Shaping a nanobody against an Anaeromicrobium anti-sigma factor antagonist

Our target, an anti-sigma factor antagonist from Anaeromicrobium: MSLDISYKNAGEEWIVYLSGEIDIYTANKFKETLHELSNQRIKDIKLECTNLTYMDSTGFGVLIGALKKLKAQNKNIIIENPGTNILKLLKITGLDKVFVIK

Our starting nanobody: EVQLQASGGGLVQAGGSLRLSCAASGRIDGSAPSAWFRQAPGKEREFVTAISESGRRTSYTDSVKGRFTISRDNAKNTVYLEMNSLKPEDTAVYYCATLVIYYDEDGNPVDMDNYWGQGTQVTVSS

Co-folded model of the target and the binder:
Amino acid sequence: MSLDISYKNAGEEWIVYLSGEIDIYTANKFKETLHELSNQRIKDIKLECTNLTYMDSTGFGVLIGALKKLKAQNKNIIIENPGTNILKLLKITGLDKVFVIK
Amino acid sequence: EVQLQASGGGLVQAGGSLRLSCAASGRIDGSAPSAWFRQAPGKEREFVTAISESGRRTSYTDSVKGRFTISRDNAKNTVYLEMNSLKPEDTAVYYCATLVIYYDEDGNPVDMDNYWGQGTQVTVSS
Repeated sequence: MSLDISYKNAGEEWIVYLSGEIDIYTANKFKETLHELSNQRIKDIKLECTNLTYMDSTGFGVLIGALKKLKAQNKNIIIENPGTNILKLLKITGLDKVFVIK
Repeated sequence: EVQLQASGGGLVQAGGSLRLSCAASGRIDGSAPSAWFRQAPGKEREFVTAISESGRRTSYTDSVKGRFTISRDNAKNTVYLEMNSLKPEDTAVYYCATLVIYYDEDGNPVDMDNYWGQGTQVTVSS
């Protein structure tokens, strides 16, 4: 199980590039990254998911926790280019209405 | 505390059928969306299928569409996976999961738990 994360400050949003899998083994790395970005500045977080091959509810739990801080300042998490299986999970759970999907 | 028990696996020949069950015990206020994942030897765990809380909506990974059917009986807190036209590449340990989202009093999601059952082995011989 592996997850590579990079990010950049794009002014009005953080852009976070995800490559690999988000599961029980990598979720803490994902959580710590989002926590650090929010500690630097609360703004929209755009997750670039083209190379994200797997995410289960452990990853969605991290996102829900991160969203709580963002929502207090009317900021969002944008999920960009989710794979078809990730999108299917988002839709069946209703989280497609919670996050901005592009 | 939610506990999931997956059962119904076994050895079948290609073209055969199996029915998996995933029974939930413990307290869940109402039903929650559920999913089946699988993990073949030496491979990463992958999504197979999911079903909404009510059972009205289902979703399938492309490789199982038309062969697998997910259903649920909410009175029994049980989710089923009917597997038909089985292929050797379906050989895996199958895991069920319940995807519980917790909401605050304003209806905003605040947490999510991923409850996993023990796996059940499905082996499809050629």

The site is mostly helical. It offers hydrophobic residues such as I64, L89, I92 and L95, alongside polar S57, T93 and K88. The nanobody meets it with both its framework and its CDR loops. Numbering runs sequentially along each chain, with no antibody scheme.

Every structure and outcome here is a model's prediction, and none is a laboratory measurement. At each step we mutate the nanobody and compare it with the working design, the best one so far.

We begin in CDR3 with M112Q and N114T. M112 lies against the target's S57, F60, G61 and I64, while N114 hydrogen-bonds to that same serine. For the target, the pair is predicted to be strongly unfavorable. The model cannot place the variant reliably. A polar amide may suit that largely hydrophobic patch poorly, or threonine may be too short to keep the bond.

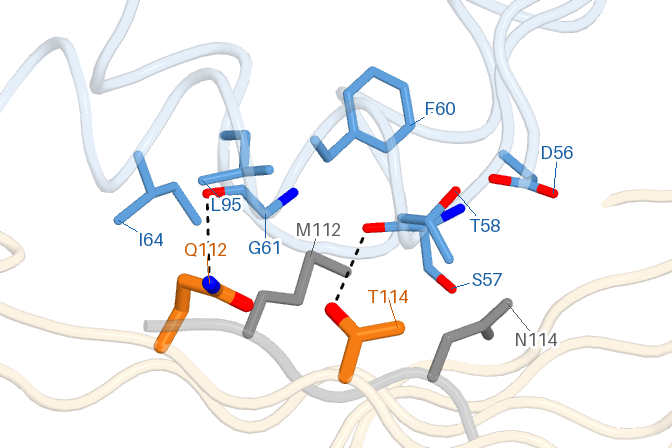
M112Q and N114T near target S57, F60, G61 and I64, with old side chains in gray, new ones in orange and target residues in blue. Throughout, dashed lines are the polar contacts of just the one model drawn; some don't hold up in repeat predictions, and the text doesn't count them.

Next come L99E and N114P, at two CDR3 residues that both touch the target's S57. The predicted outcome is a large loss of affinity, with no dependable binding geometry. Glutamate may bury an unpartnered charge, while proline gives up the hydrogen-bonding side chain and constrains the backbone. Either could be responsible.

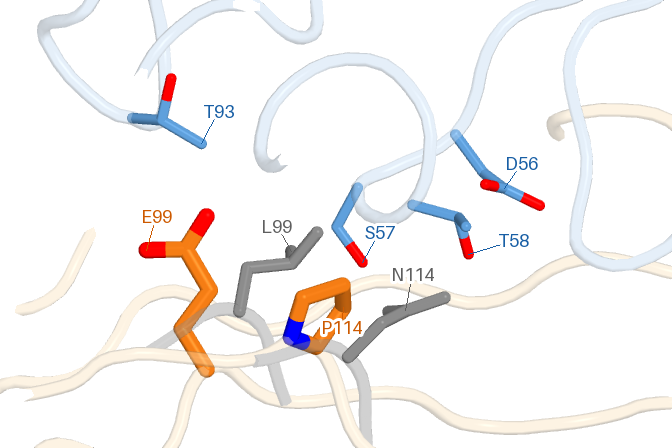
L99E and N114P, laid onto the earlier design's pose, near target D56, S57 and T58.

Now take R57L and P109R. In CDR2, R57 hydrogen-bonds to the backbone of the target's K91. In CDR3, P109 rests on the target's I64 and V98. This variant's predicted affinity sinks far below the working design's, and its placement is uncertain. A long, charged arginine seems a poor substitute for a compact ring on a hydrophobic surface, though the lost hydrogen bond could also matter.

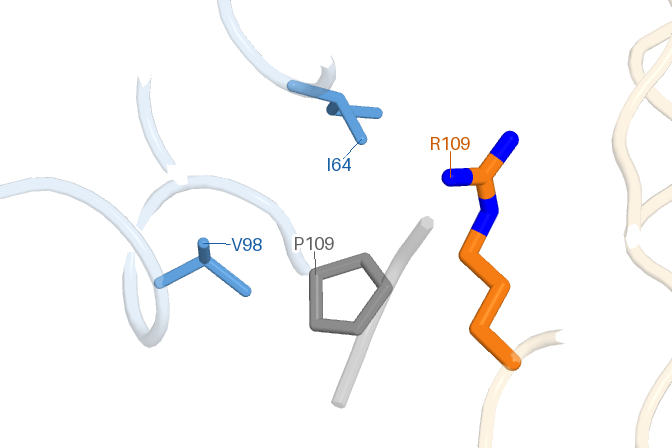
P109R, laid onto the earlier design's pose, beside target I64 and V98.

We turn to P33Y in CDR1 and S59L in CDR2. The proline touches the target's T93, and the serine its K88. Compared with the working design, this binder shows a large loss of computed affinity. No trustworthy complex emerges. Both replacements are bigger, so crowding is a plausible cause.

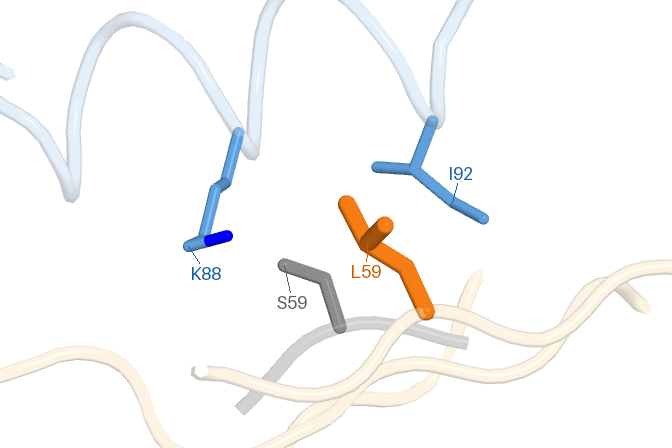
S59L beside target K88 and I92.

I51L and R57W both sit in CDR2, where I51 grazes the target's I92 and R57 bonds to the backbone of its K91. The prediction flags a possible loss of affinity, and a large one. With no settled geometry, we can only suppose that tryptophan is too bulky here, or that leucine alters the support beneath the loop.

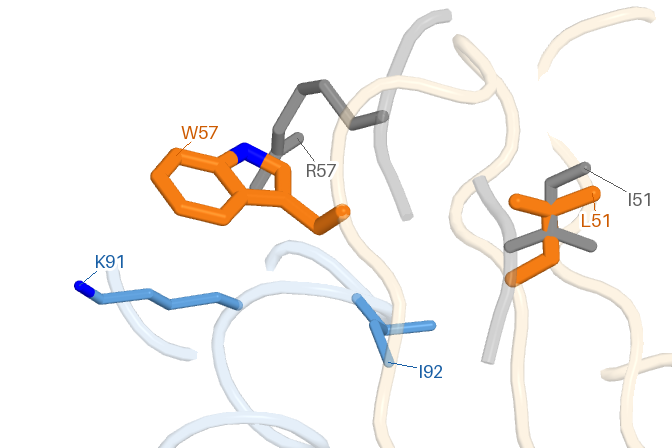
R57W and I51L near target K91 and I92.

Back in CDR3, we try L99G and D113T. L99 touches the target's S57, while D113 has no consistent partner across the interface. The combination comes out as strongly unfavorable in the prediction, and the model finds no convincing fit. Glycine removes the side chain and frees the backbone, which may loosen the base of the loop, although threonine could contribute.

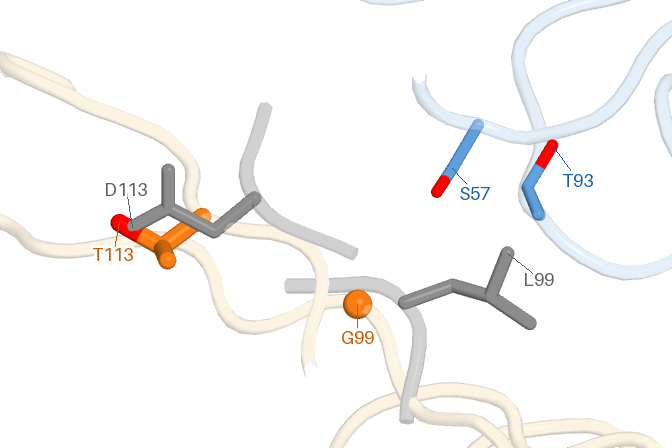
L99G and D113T, laid onto the earlier design's pose, near target S57 and T93.

Now R57L is paired with L99V, replacing the arginine that bonds to the target's K91 backbone and the leucine beside its S57. The predicted outcome is essentially no change in affinity, so we keep the starting design. L57 lies against the target's K91 and I92, and V99 only brushes its S57. Framework contacts shift too, with nanobody E44 moving from the target's E21 to bond with the backbone of its M1. Nonpolar contact may make up for the arginine's bond. Since R57L is tolerated here, P109R becomes the likelier culprit in their earlier pairing.

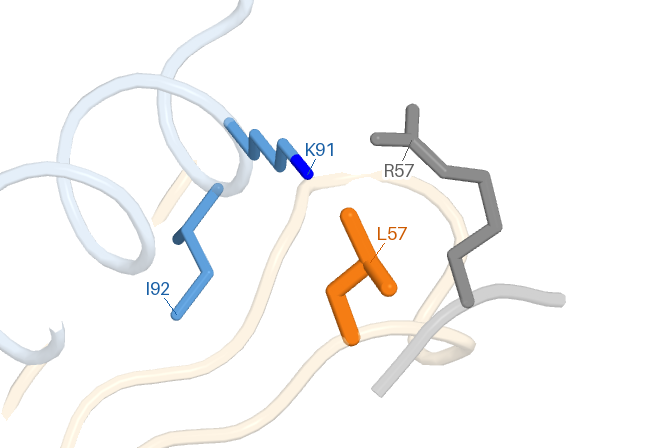
R57L beside target K91 and I92.

Consider I51W with P109V. I51 makes only glancing contact with the target's I92, and P109 covers its I64 and V98. Affinity is predicted to fall far below that of the working design, and the complex is poorly defined. Valine is still hydrophobic, so perhaps proline's shape matters, but tryptophan could just as well be disrupting CDR2.

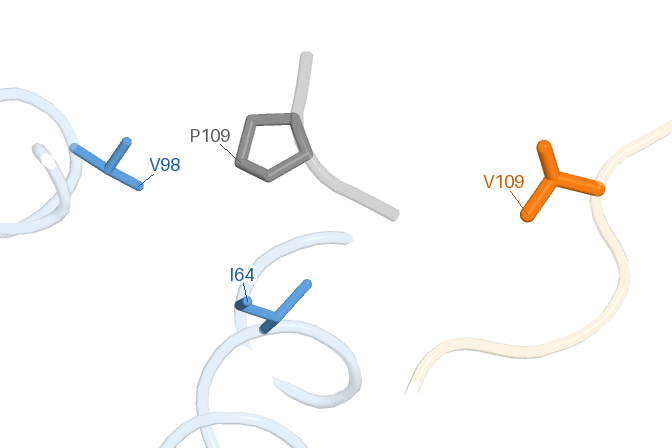
P109V, laid onto the earlier design's pose, beside target I64 and V98.

The next pair is L99P and D111Q, both in CDR3. L99 meets the target's S57, and D111 just reaches its I64. Against the working design, the variant shows a steep drop in modelled affinity. It has no reliable placement to inspect. Proline removes a backbone hydrogen-bond donor and may distort the loop's entry, while losing the aspartate may also unsettle it.

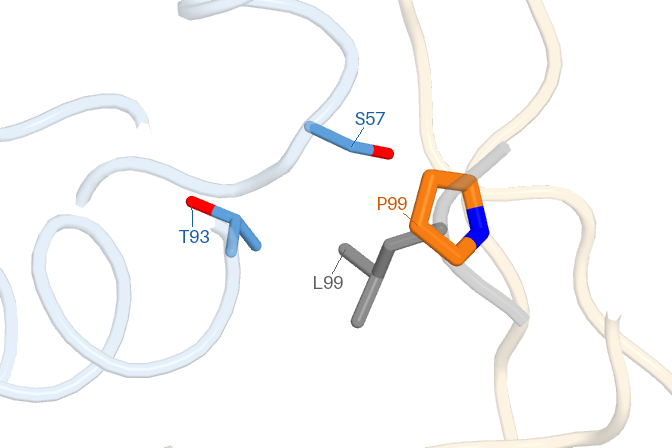
L99P, laid onto the earlier design's pose, near target S57 and T93.

Now we try P33V and D113Y. P33 touches the target's T93, and D113 lacks a steady contact. Here the model flags a possible gain of affinity, and both mutations enter the working design. V33 reaches the target's I92 as well as T93, while Y113 lightly touches its S57. Nanobody R57 also gains contact with target I92, including a backbone hydrogen bond. A small branched side chain plausibly improves the fit around that isoleucine, but we cannot divide the credit between the mutations.

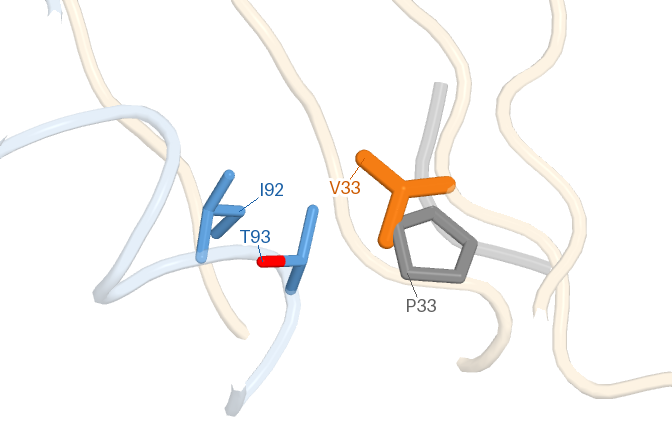
P33V beside target I92 and T93.

From this new base come V33L and V110M. V33 sits on the target's I92 and T93, and V110, in CDR3, skims its I64 and K68. The pair is computed to be strongly unfavorable. L33 keeps target I92 but loses T93, and nanobody M112 loses target L95. The target's K68 gains a hydrogen bond from the backbone of M110 and a salt bridge with nanobody D111, but nanobody E44 approaches the like-charged target D23. The larger side chains may shift the binder enough to outweigh the new polar contacts.

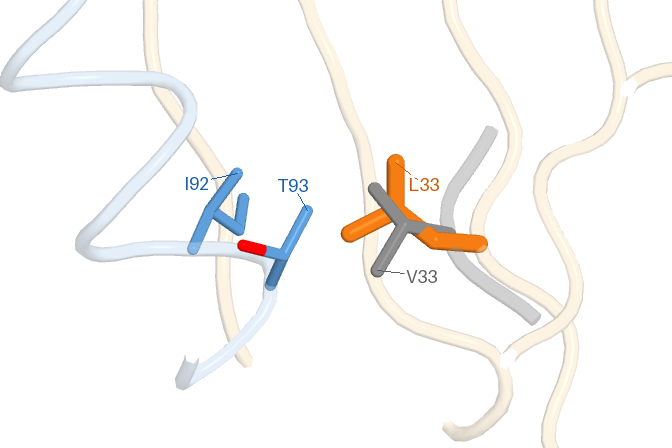
V33L beside target I92 and T93.

Y103R and M112A both change CDR3. Y103 only grazes the target's T93, while M112 now lies against its S57, F60, I64 and L95. The predicted outcome is a gain of affinity, and we carry both forward. R103 hydrogen-bonds to the backbone of target T93. A112 touches its patch only lightly, and nanobody P109 gains contact with target L95. Arginine's reach may supply an anchor while alanine lets the loop settle, though neither is tested alone. Methionine's broad contact is apparently dispensable in this combination.

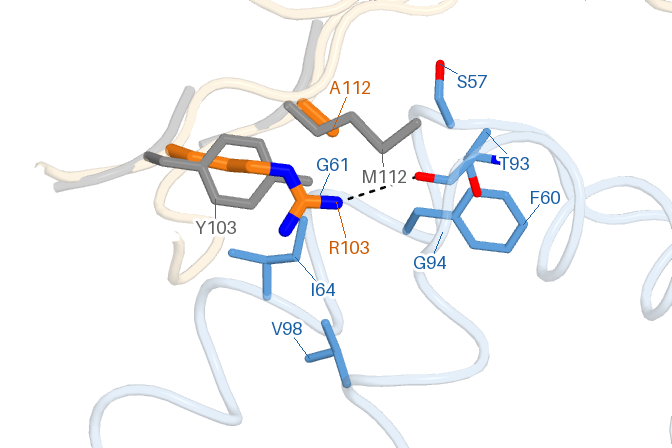
M112A and Y103R near target S57, F60, I64 and T93.

Staying in CDR3, we make L99I and I101F. L99 touches the target's S57, and I101 its L95. Predicted affinity sinks below the working design's. I99 keeps the serine contact, and F101 spreads across the target's I64, T93 and L95. But nanobody R103 loses its hydrogen bond, and P109 loses target L95. The aromatic ring may be gaining contact by displacing its neighbors.

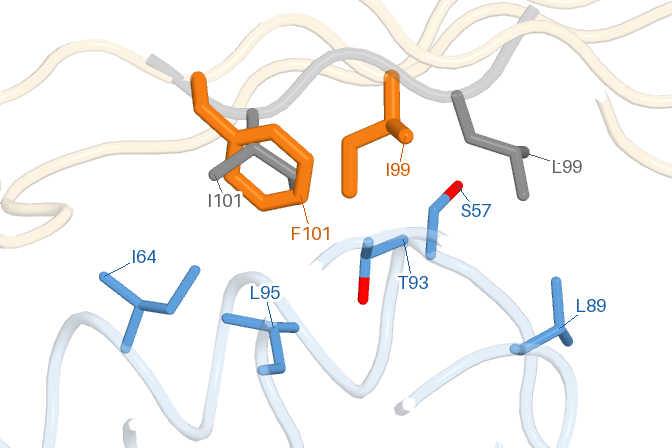
I101F and L99I near target S57, I64, T93 and L95.

Next are D111Y and N114L. D111 sits at the edge of contact with the target's I64, and N114 hydrogen-bonds to its S57. Relative to the working design, this binder is expected to lose a great deal of affinity, and its position is unresolved. Leucine's side chain cannot make that bond. Threonine and proline at this position also belong to poorly scoring pairs, which suggests that asparagine matters without proving it.

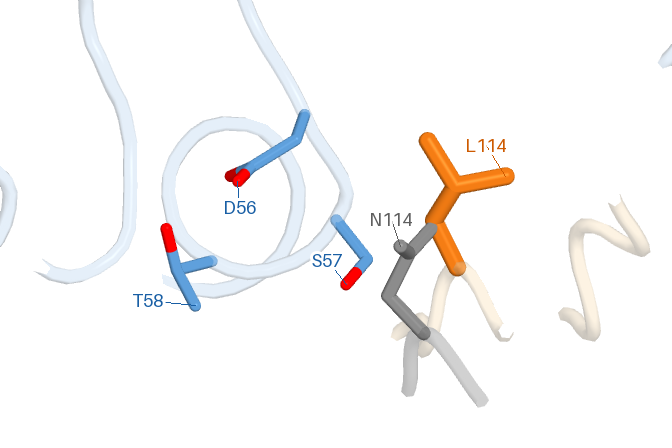
N114L near target D56, S57 and T58.

Then we have P109I and D111M. P109 now rests on the target's I64, L95 and V98, and D111 brushes its I64. The model flags a possible large loss of affinity and cannot dock the variant with confidence. Isoleucine, like valine before it, is hydrophobic but lacks the ring, so proline may be holding the loop in shape. The aspartate could have a structural role too, which its slight contact would not reveal.

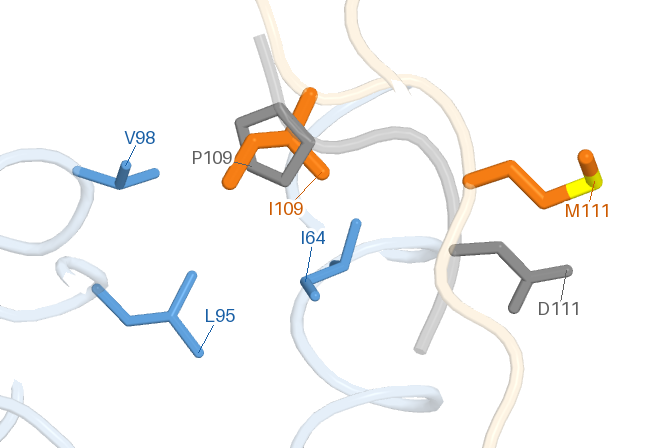
P109I and D111M near target I64, L95 and V98.

We pair L99I with I101R, again changing the residues that touch the target's S57 and L95. The prediction is strongly unfavorable, with no credible arrangement of the complex. L99I does less harm alongside phenylalanine, so the arginine is the likelier problem, probably because it pushes a charge against a hydrophobic surface.

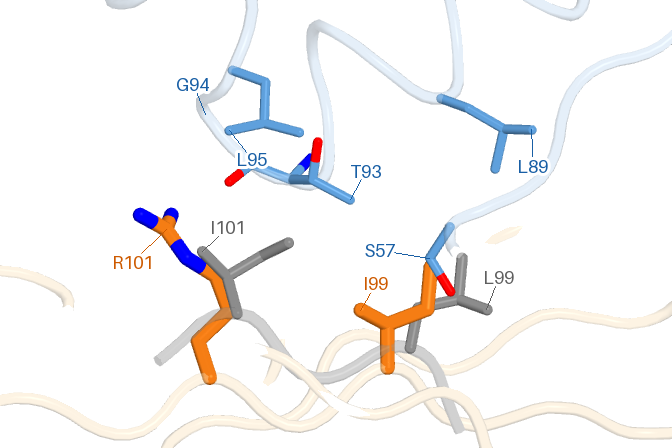
I101R and L99I, laid onto the earlier design's pose, near target S57, T93 and L95.

The best design overall carries P33V, Y103R, M112A and D113Y. It is predicted to bind far better than the start, with a confidently modelled interface.

Its sequence: EVQLQASGGGLVQAGGSLRLSCAASGRIDGSAVSAWFRQAPGKEREFVTAISESGRRTSYTDSVKGRFTISRDNAKNTVYLEMNSLKPEDTAVYYCATLVIYRDEDGNPVDAYNYWGQGTQVTVSS

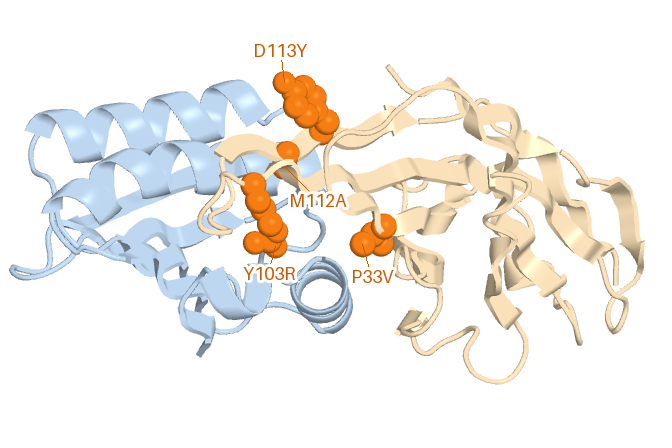
The whole final complex, with the target in pale blue, the binder in pale orange and side chains that differ from the start as orange spheres.

So what does this target want? The predictions favor modestly sized hydrophobic side chains: binder V33 on target I92 and T93, binder I101 on target L95, and binder P109 on target I64, L95 and V98. At binder position 99, leucine suits the target's S57, and valine appears tolerable. Around these they favor polar anchors, with binder N114 bonding to target S57, and binder R57 and R103 to the backbone of target K91 and T93. Leucine can apparently stand in at 57. A small alanine at 112 and a tyrosine at 113 accompany the predicted gains.

The unmutated framework supplies the rest. Its F37 meets target Y54, its F47 covers target N85, K88 and L89, and its D62 forms a salt bridge with target K88.

The predictions disfavor side chains larger than valine at binder position 33, bulk or charge at 101, glycine, proline or charge at 99, and replacement of I51, P109, D111 or N114. Because the mutations come in pairs, each of these warnings is an inference. Taken together, they favor a well-fitting CDR3 over simply adding contact.